Side-chain replacements in a minibinder against a Pontibacter DUF4398 domain-containing protein

The site on this DUF4398 domain-containing protein from Pontibacter is a helical surface where aspartates and glutamates lie among arginines, polar groups and a patch of methionine, leucine and isoleucine. A binder must cover the nonpolar part while compensating any charged groups that it shields from water.

Target sequence: MHTITKYSLLSICFLLLLSCNNNEANEESEIAYTEYKDYVTQTEAEANAELSETEMRAMRKSVQDSTLWQTESAELMQEYDTREKRVRNNIDTYDEARRAEIEDLDARYNMAIENRERKYQEVSRRYKLREDLVGLPISADDLTAISATELAPTYTRFVDTLEDRVNEFETNEWNLIEGWWIALNNRKNALEGELSADAKRTIDNATAQYKQIREAELTVEGV

Starting 64-residue minibinder: DDDEAEYRYLIRKVKRRALFLPIDQREIIRAALRRVEKNGPAGLPELKALERAVAALLREFFGQ

The predicted pose of the binder on its target:
């Protein structure tokens, strides 16, 4: 009885230790994969979604203060690196199908990060150009901050900036410039009753100059 | 074949991590990567060197 129980207990303990070791390796590999997949999938969903107004405002703040973007980007990179390293530490435990899924998730994450960066660059281009042309800080919501007394000087700034930088702009930038020109004209219409005759004359002169710049640009772009 | 898988992995890693660099450094890395890509998997040693260079630049930029 004692001898049989002793050997049986030792055999059971040894088998339990082996089973626990195998289960721990399998559990670790599954946890690593699940956390990696969930993180990539969430990042992909966020990167592919259109920016809400609140998100756009936050993005403009990050363009205005690049330390905000740098901080967010460092955190994003560290979170991926931690999870990706954990998956790679378990790579020999996964079968070929799971390794193919990991490769697919890695490629999808790259596309997500490219989309995230593209959104940032698009917002940066649009609102840095507004700042240059209109003088509003990048974080400003819209052109309602431009008062009636500021409007004529703003028109002059717009066209002087265009003339100074005319050779720097490509087609996509000209589309943005036209969009901001339209927005400035909408602001003028909203302020029409508050404008002096001198302000209206200045705006008319700037409008004629804008037309001349665009016509000259179309001729050069066509060459 | 194992070299080809490592090559594809490192290409993706370098592309992803370069997006976190300042724009001027990013363009330099992208140009270097295009030159490496022309060699295919035979360019693996140069690709490993490029990955190390990107890692060093990121450590300097982010203070890591």
């Amino acid at each position: 009885m004692h001898t049989i129980t002793k050997y049986s207990l030792l055999s059971i303990c040894f088998l339990l230790l082996l089973s626990c070791n195998n289960n721990e390796a399998n559990e670790e590999s599954e946890i690593a994969y699940t956390e990696y997949k969930d993180y990539v999938t969430q990042t992909e969903a966020e990167a592919n979604a259109e920016l809400s107004e609140t998100e756009m405002r936050a993005m403009r703040k990050s363009v205005q203060d690049s330390t905000l973007w740098q901080t967010e980007s460092a955190e994003l990179m560290q979170e991926y690196d931690t999870r990706e390293k954990r998956v790679r530490n378990n790579i020999d435990t996964y079968d070929e199908a799971r390794r193919a899924e990991i490769e697919d998730l890695d490629a999808r994450y790259n596309m997500a990060i490219e989309n995230r960066e593209r959104k940032y660059q698009e917002v940066s281009r649009r609102y840095k150009l507004r700042e240059d042309l209109v003088g509003l800080p990048i974080s400003a919501d819209d052109l309602t901050a431009i008062s009636a007394t500021e409007l004529a000087p703003t028109y002059t700034r717009f066209v002087d900036t265009l003339e100074d930088r005319v050779n720097e702009f490509e087609t996509n930038e000209w589309n943005l410039i036209e969009g901001w020109w339209i927005a400035l004209n909408n602001r003028k219409n909203a302020l029409e009753g508050e404008l002096s005759a001198d302000a209206k004359r200045t705006i008319d002169n700037a409008t004629a100059q804008y037309k001349q710049i665009r016509e000259a640009e179309l001729t050069v772009e066509g060459v | 074949d194992d070299d080809e898988a490592e090559y594809r992995y490192l290409i993706r890693k370098v592309k992803r991590r370069a997006l976190f660099l300042p724009i001027d450094q990013r363009e330099i890395i992208r140009a270097a990567l295009r030159r490496v890509e022309k060699n295919g998997p035979a360019g693996l040693p140069e690709l490993k060197a490029l990955e190390r260079a990107v890692a060093a630049l990121l450590r300097e930029f982010f203070g890591q």

All structures and binding effects here come from computation, and none is an experimental measurement. Each mutant is built from and compared with the reference, the best design so far. Replacements are always in the binder.

The first mutant is p.Ala5Tyr/p.Gly63Ser, in helices 1 and 3, where neither original residue has a steady target contact. Predicted binding is stronger, and this becomes the reference. Tyr5 grazes target Glu103, Ser63 makes no lasting contact, and binder Phe62 loses touch with target Gln70. These small shifts do not explain the gain.

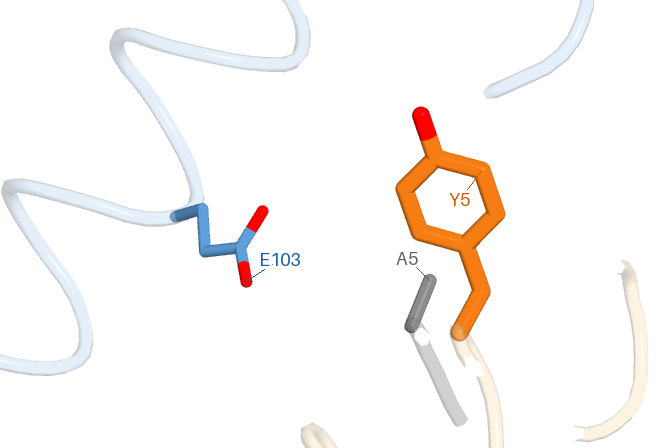
The p.Ala5Tyr replacement near target Glu103, with the old side chain gray, the new one orange and target residues blue. Only one of the repeated predictions is pictured each time, with dashes for its possible hydrogen bonds; the text goes by what most predictions agree on, which may be fewer bonds.

In p.Arg8Glu/p.Lys15Ile, both in helix 1, the original Arg8 forms a salt bridge with target Glu103 and Lys15 brushes target Asn110. The mutant is predicted to bind far worse and cannot be placed reliably. Glu8 would probably repel Glu103, although the loss of the lysine may also contribute.

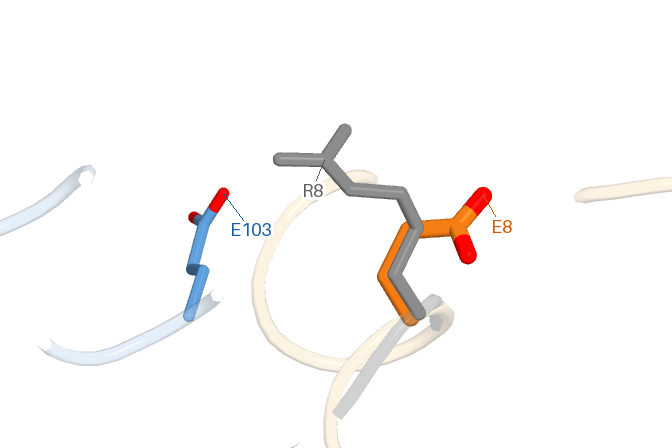
The p.Arg8Glu replacement and target Glu103.

Helix 3 carries p.Leu57Gln/p.Phe61Tyr. Leu57 has no steady target contact, while Phe61 rests against target Gln70. The pair is predicted to be advantageous and is carried forward. Tyr61 keeps that contact and adds a backbone hydrogen bond to Gln70, whereas Gln57 stays off the target. The bond may help, as may a more polar surface at 57, but the effects are not separated.

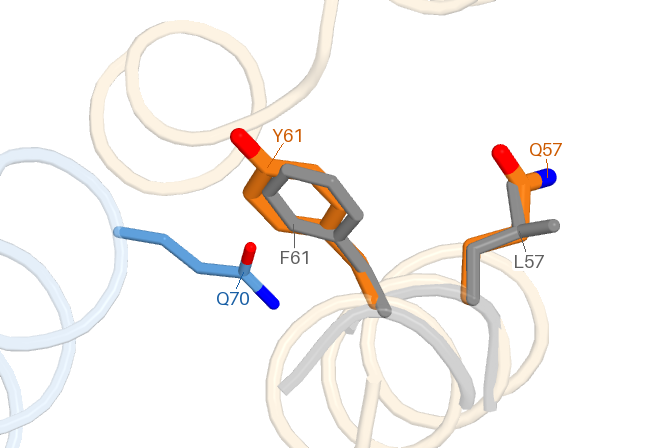
The p.Leu57Gln/p.Phe61Tyr replacements with target Gln70.

The replacement p.Tyr9Asp removes a helix 1 residue that hydrogen-bonds to target Glu84 and lies against both it and Arg88. Predicted binding is much weaker. Asp9 only skims Arg88, binder Arg8 loses its salt bridge to Glu103, and binder Arg12 loses its contact with Ala107 and its backbone hydrogen bond to Asn110. A short, negative side chain near Glu84 probably unsettles this whole stretch.

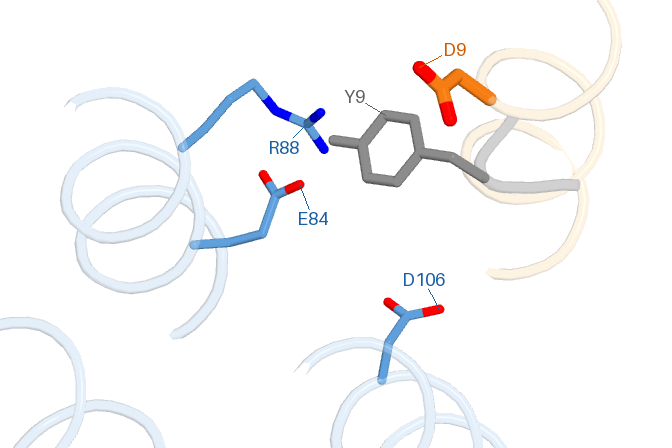
The p.Tyr9Asp replacement with target Glu84, Arg88 and Asp106.

The mutant p.Arg16Gln/p.Phe62Val alters helices 1 and 3. Arg16 lies against target Tyr80, Tyr109 and Asn110, forming a salt bridge with Asp106 and a hydrogen bond to Asn110; Phe62 covers target Ser73, Ala74 and Met77. It is a far poorer predicted binder, with no dependable placement. Glutamine lacks arginine's charge and valine offers less surface than phenylalanine, so either could be responsible.

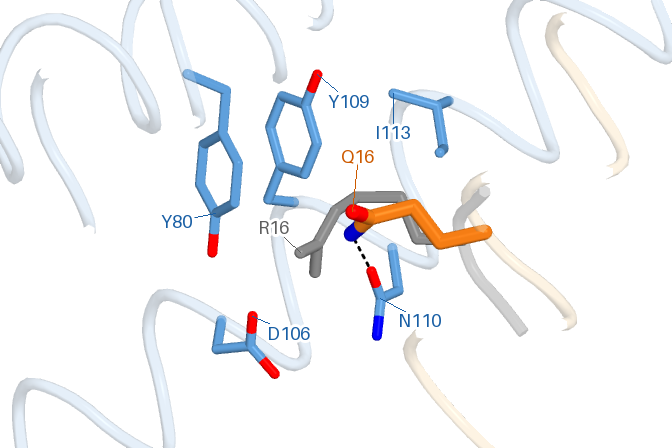
The p.Arg16Gln replacement among target Tyr80, Asp106, Tyr109, Asn110 and Ile113.

With p.Tyr61Phe/p.Phe62Leu, the changes fall on the tyrosine bonded to target Gln70 and the ring over target Ser73, Ala74 and Met77. This mutant is expected to be a weaker binder. Phe61 touches Gln70 without the hydrogen bond, and Leu62 meets Gln70 and Ala74 but not Ser73 or Met77. Reduced coverage of the methionine is one plausible cost.

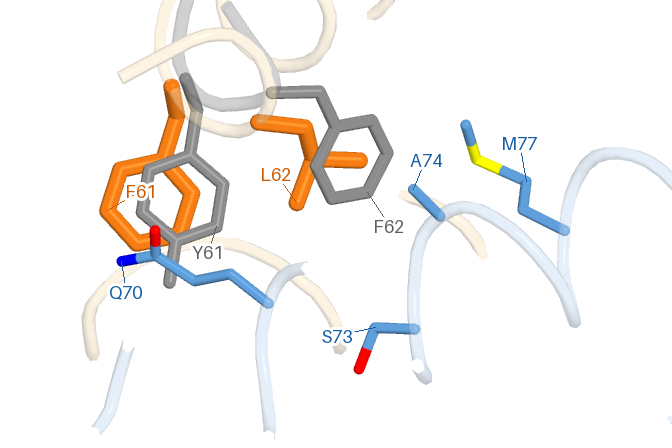
The p.Tyr61Phe/p.Phe62Leu replacements with target Gln70, Ser73, Ala74 and Met77.

In p.Arg16Gln/p.Leu58Arg, the arginine paired with target Asp106 is replaced along with Leu58 of helix 3, which contacts target Met77. The combination is predicted to be severely damaging, and the binder's position becomes uncertain. Gln16 has now accompanied a large loss with different partners, which implicates it, though a charge beside Met77 could also be unfavorable.

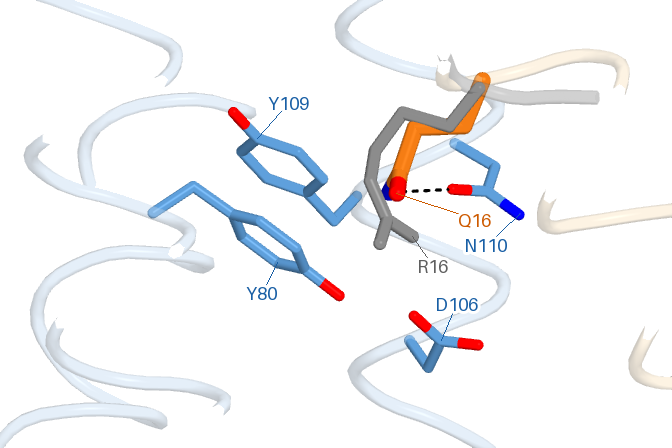
The p.Arg16Gln replacement with target Tyr80, Asp106, Tyr109 and Asn110.

The helix 1 pair p.Lys15Arg/p.Arg17Leu replaces a lysine in marginal contact with target Asn110 and an arginine salt-bridged to target Asp81. Predicted binding is far weaker, and no trustworthy complex emerges. Since position 15 keeps its charge, leaving Asp81 without a partner is the likelier cause.

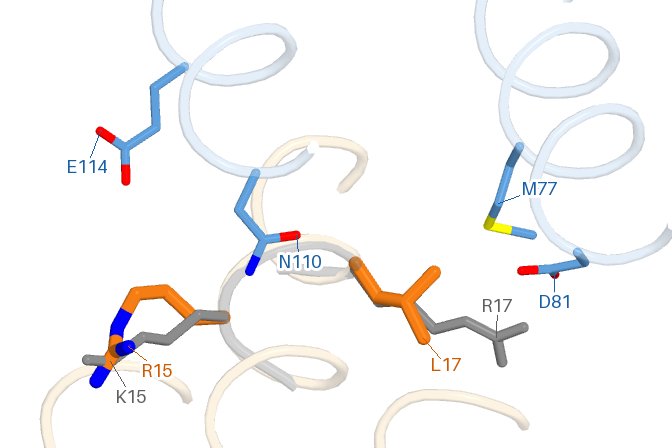
The p.Lys15Arg/p.Arg17Leu mutant overlaid on the reference pose, with target Met77, Asp81, Asn110 and Glu114.

The single replacement p.Tyr9Arg changes the tyrosine that touches target Arg88 and hydrogen-bonds to Glu84. The mutant is predicted to bind better and becomes the reference. Arg9 forms a salt bridge with Glu84 and lies along Arg88, while binder Tyr61 loses its hydrogen bond to Gln70. The new ion pair apparently outweighs both that loss and the nearby like charge, consistent with the opposite result for aspartate.

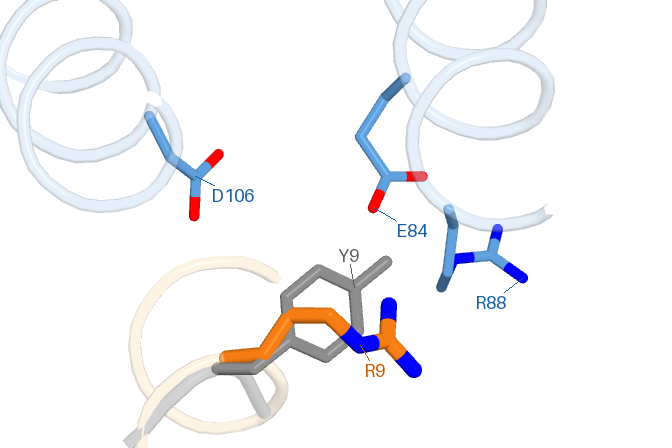
The p.Tyr9Arg replacement with target Glu84, Arg88 and Asp106.

In p.Arg8Val/p.Leu19Ile, Arg8 is the salt-bridge partner of target Glu103, and Leu19, also in helix 1, sits against target Ile113 and Glu114. A much weaker binder is expected. The model adopts a different pose, with Val8 against target Thr54, Glu55 and Ala58, and Ile19 against Glu35, Asp38 and Tyr39. The missing charge or the altered branching at 19 may leave the original site less favorable.

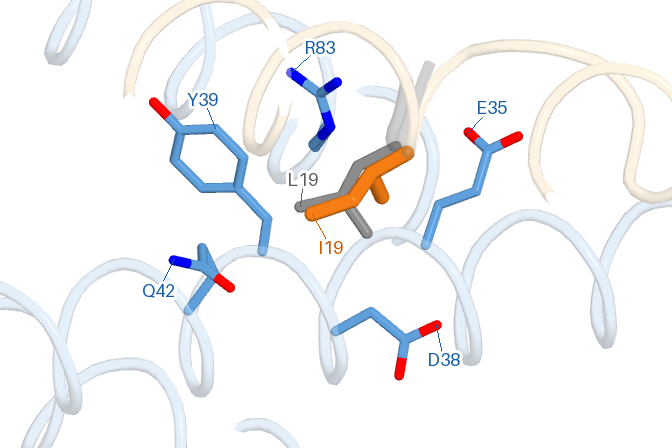
The p.Leu19Ile replacement with target Glu35, Asp38, Tyr39, Gln42 and Arg83, the previous binder overlaid on the new pose.

The mutant p.Arg16Asn/p.Arg17Ile exchanges adjacent arginines, one paired with target Asp106, the other paired with Asp81 and touching Met77. It is predicted to bind much worse, and its placement is unresolved. Neither new residue can balance an aspartate's charge, which probably accounts for the loss.

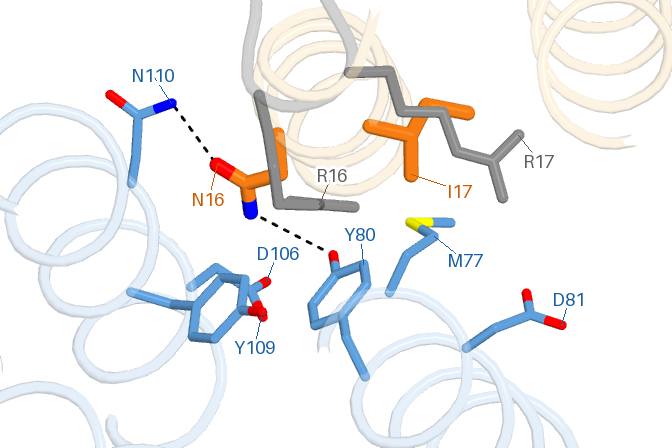
The p.Arg16Asn/p.Arg17Ile replacements with target Met77, Tyr80, Asp81, Asp106, Tyr109 and Asn110.

In p.Arg8Met/p.Arg17Ile, the replaced arginines form salt bridges with target Glu103 and Asp81, respectively, and Arg17 also meets Met77. The outcome is a far poorer predicted binder without a reliable pose. Methionine approximates arginine's reach and isoleucine could suit Met77, which suggests that nonpolar bulk cannot stand in for these charges.

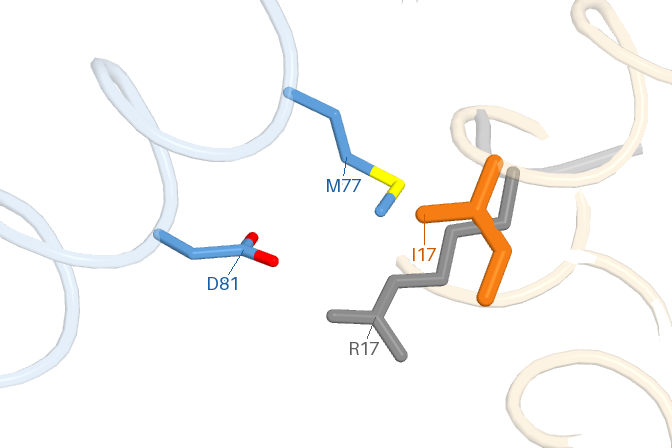
The p.Arg17Ile replacement with target Met77 and Asp81, the mutant overlaid on the reference pose.

The pair p.Arg16Trp/p.Tyr61Gly replaces the arginine set among target Tyr80, Asp106, Tyr109 and Asn110, and the ring resting on target Gln70. Predicted binding is much weaker, with no well-defined arrangement of the chains. Tryptophan might suit the target tyrosines but cannot form a salt bridge, while glycine removes a contact surface and tends to destabilize helices.

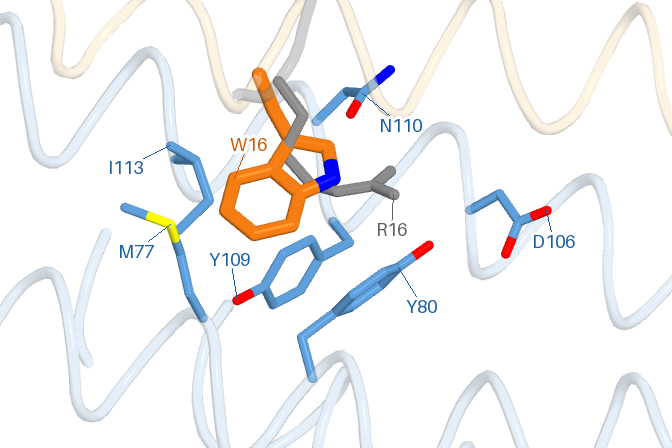
The p.Arg16Trp replacement among target Met77, Tyr80, Asp106, Tyr109, Asn110 and Ile113.

In p.Leu19Asn/p.Tyr61Gln, the original leucine contacts target Ile113 and Glu114, and the tyrosine contacts target Gln70. These replacements are predicted to be highly damaging. Both new residues keep those neighbors, and Asn19 adds a hydrogen bond to the backbone of target Asn110. However, binder Arg12 loses its salt bridge to Glu103 and binder Leu58 leaves Met77. Smaller polar groups may seat the helices less well, despite the added bond.

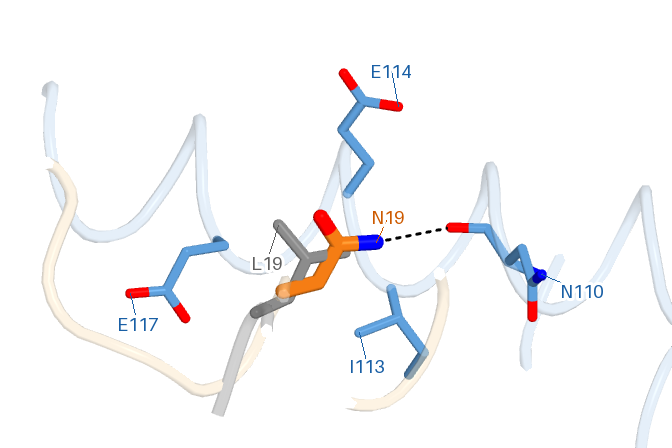
The p.Leu19Asn replacement with target Asn110, Ile113, Glu114 and Glu117.

The mutant p.Arg12Tyr/p.Arg26Leu spans helices 1 and 2. Arg12 forms salt bridges with target Glu103 and Asp106, touches Ala107 and makes a backbone hydrogen bond to Asn110; Arg26 pairs with target Glu117. It is expected to be a far weaker binder and cannot be positioned with confidence. Lost charge pairing is the likely reason, though each position's share is unknown.

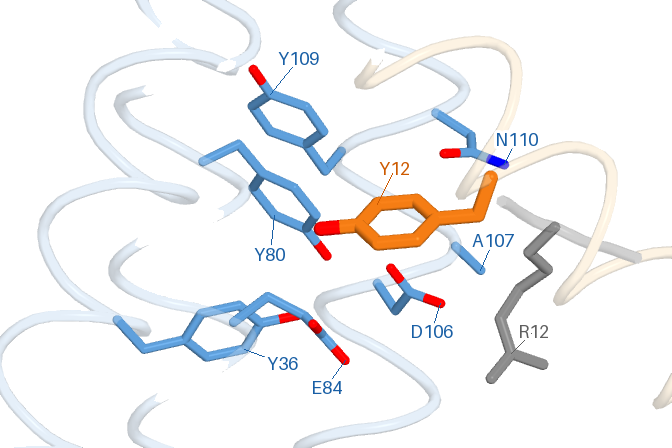
The p.Arg12Tyr replacement overlaid on the reference pose, with target Tyr36, Tyr80, Glu84, Asp106, Ala107, Tyr109 and Asn110.

In p.Tyr5Phe/p.Arg9Gln, the original Tyr5 now rests against target Glu103, and Arg9 pairs with Glu84 beside Arg88. The mutant is predicted to bind far worse. Phe5 only grazes Glu103, Gln9 makes glancing contact with Arg88, Glu103 and Asp106, and binder Arg17 leaves Met77. Losing Glu84, which both tyrosine and arginine engage from position 9, probably matters, but the missing hydroxyl at 5 may too.

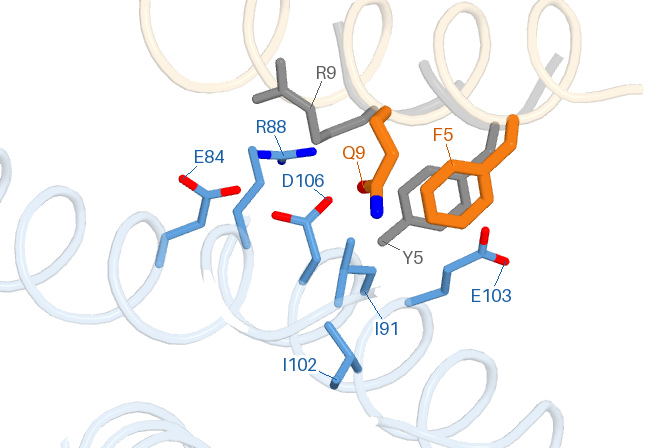
The p.Tyr5Phe/p.Arg9Gln replacements with target Glu84, Arg88, Ile91, Ile102, Glu103 and Asp106.

The best design overall is p.Ala5Tyr/p.Tyr9Arg/p.Leu57Gln/p.Phe61Tyr/p.Gly63Ser. Its predicted binding is much stronger than that of the starting design, and its interface is modelled with confidence.

Final sequence: DDDEYEYRRLIRKVKRRALFLPIDQREIIRAALRRVEKNGPAGLPELKALERAVAAQLREYFSQ

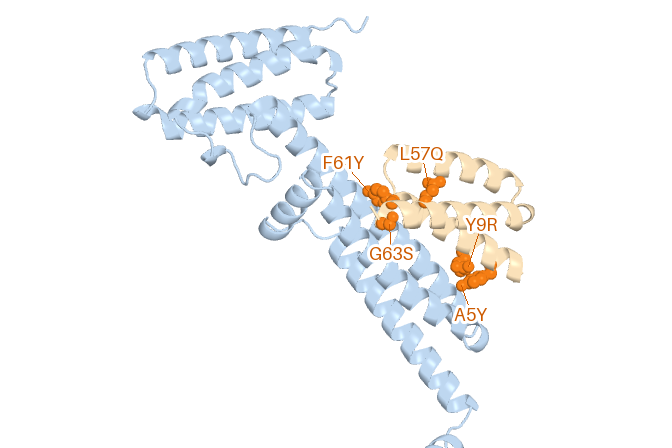
The final complex, with the target pale blue, the binder pale orange and side chains that differ from the start as orange spheres.

For this target, the predictions favor a binder that presents arginines to the acidic residues: binder Arg8 to target Glu103, Arg9 to Glu84, Arg12 to Glu103 and Asp106, Arg16 to Asp106, Arg17 to Asp81 and Arg26 to Glu117. Beside these they favor nonpolar coverage, with binder Leu19 on target Ile113, Leu58 and Phe62 on Met77, and tyrosines at 5 and 61 against Glu103 and Gln70. Binder Phe20 covers target Ser73, Leu76, Met77 and Ile113 but is never varied. Only position 9 is tested alone, so the other preferences are inferred from paired replacements. The predictions argue against acidic residues at 8 or 9, neutral substitutes for the interface arginines, and smaller or charged side chains in place of the leucines and rings at 19, 58, 61 and 62.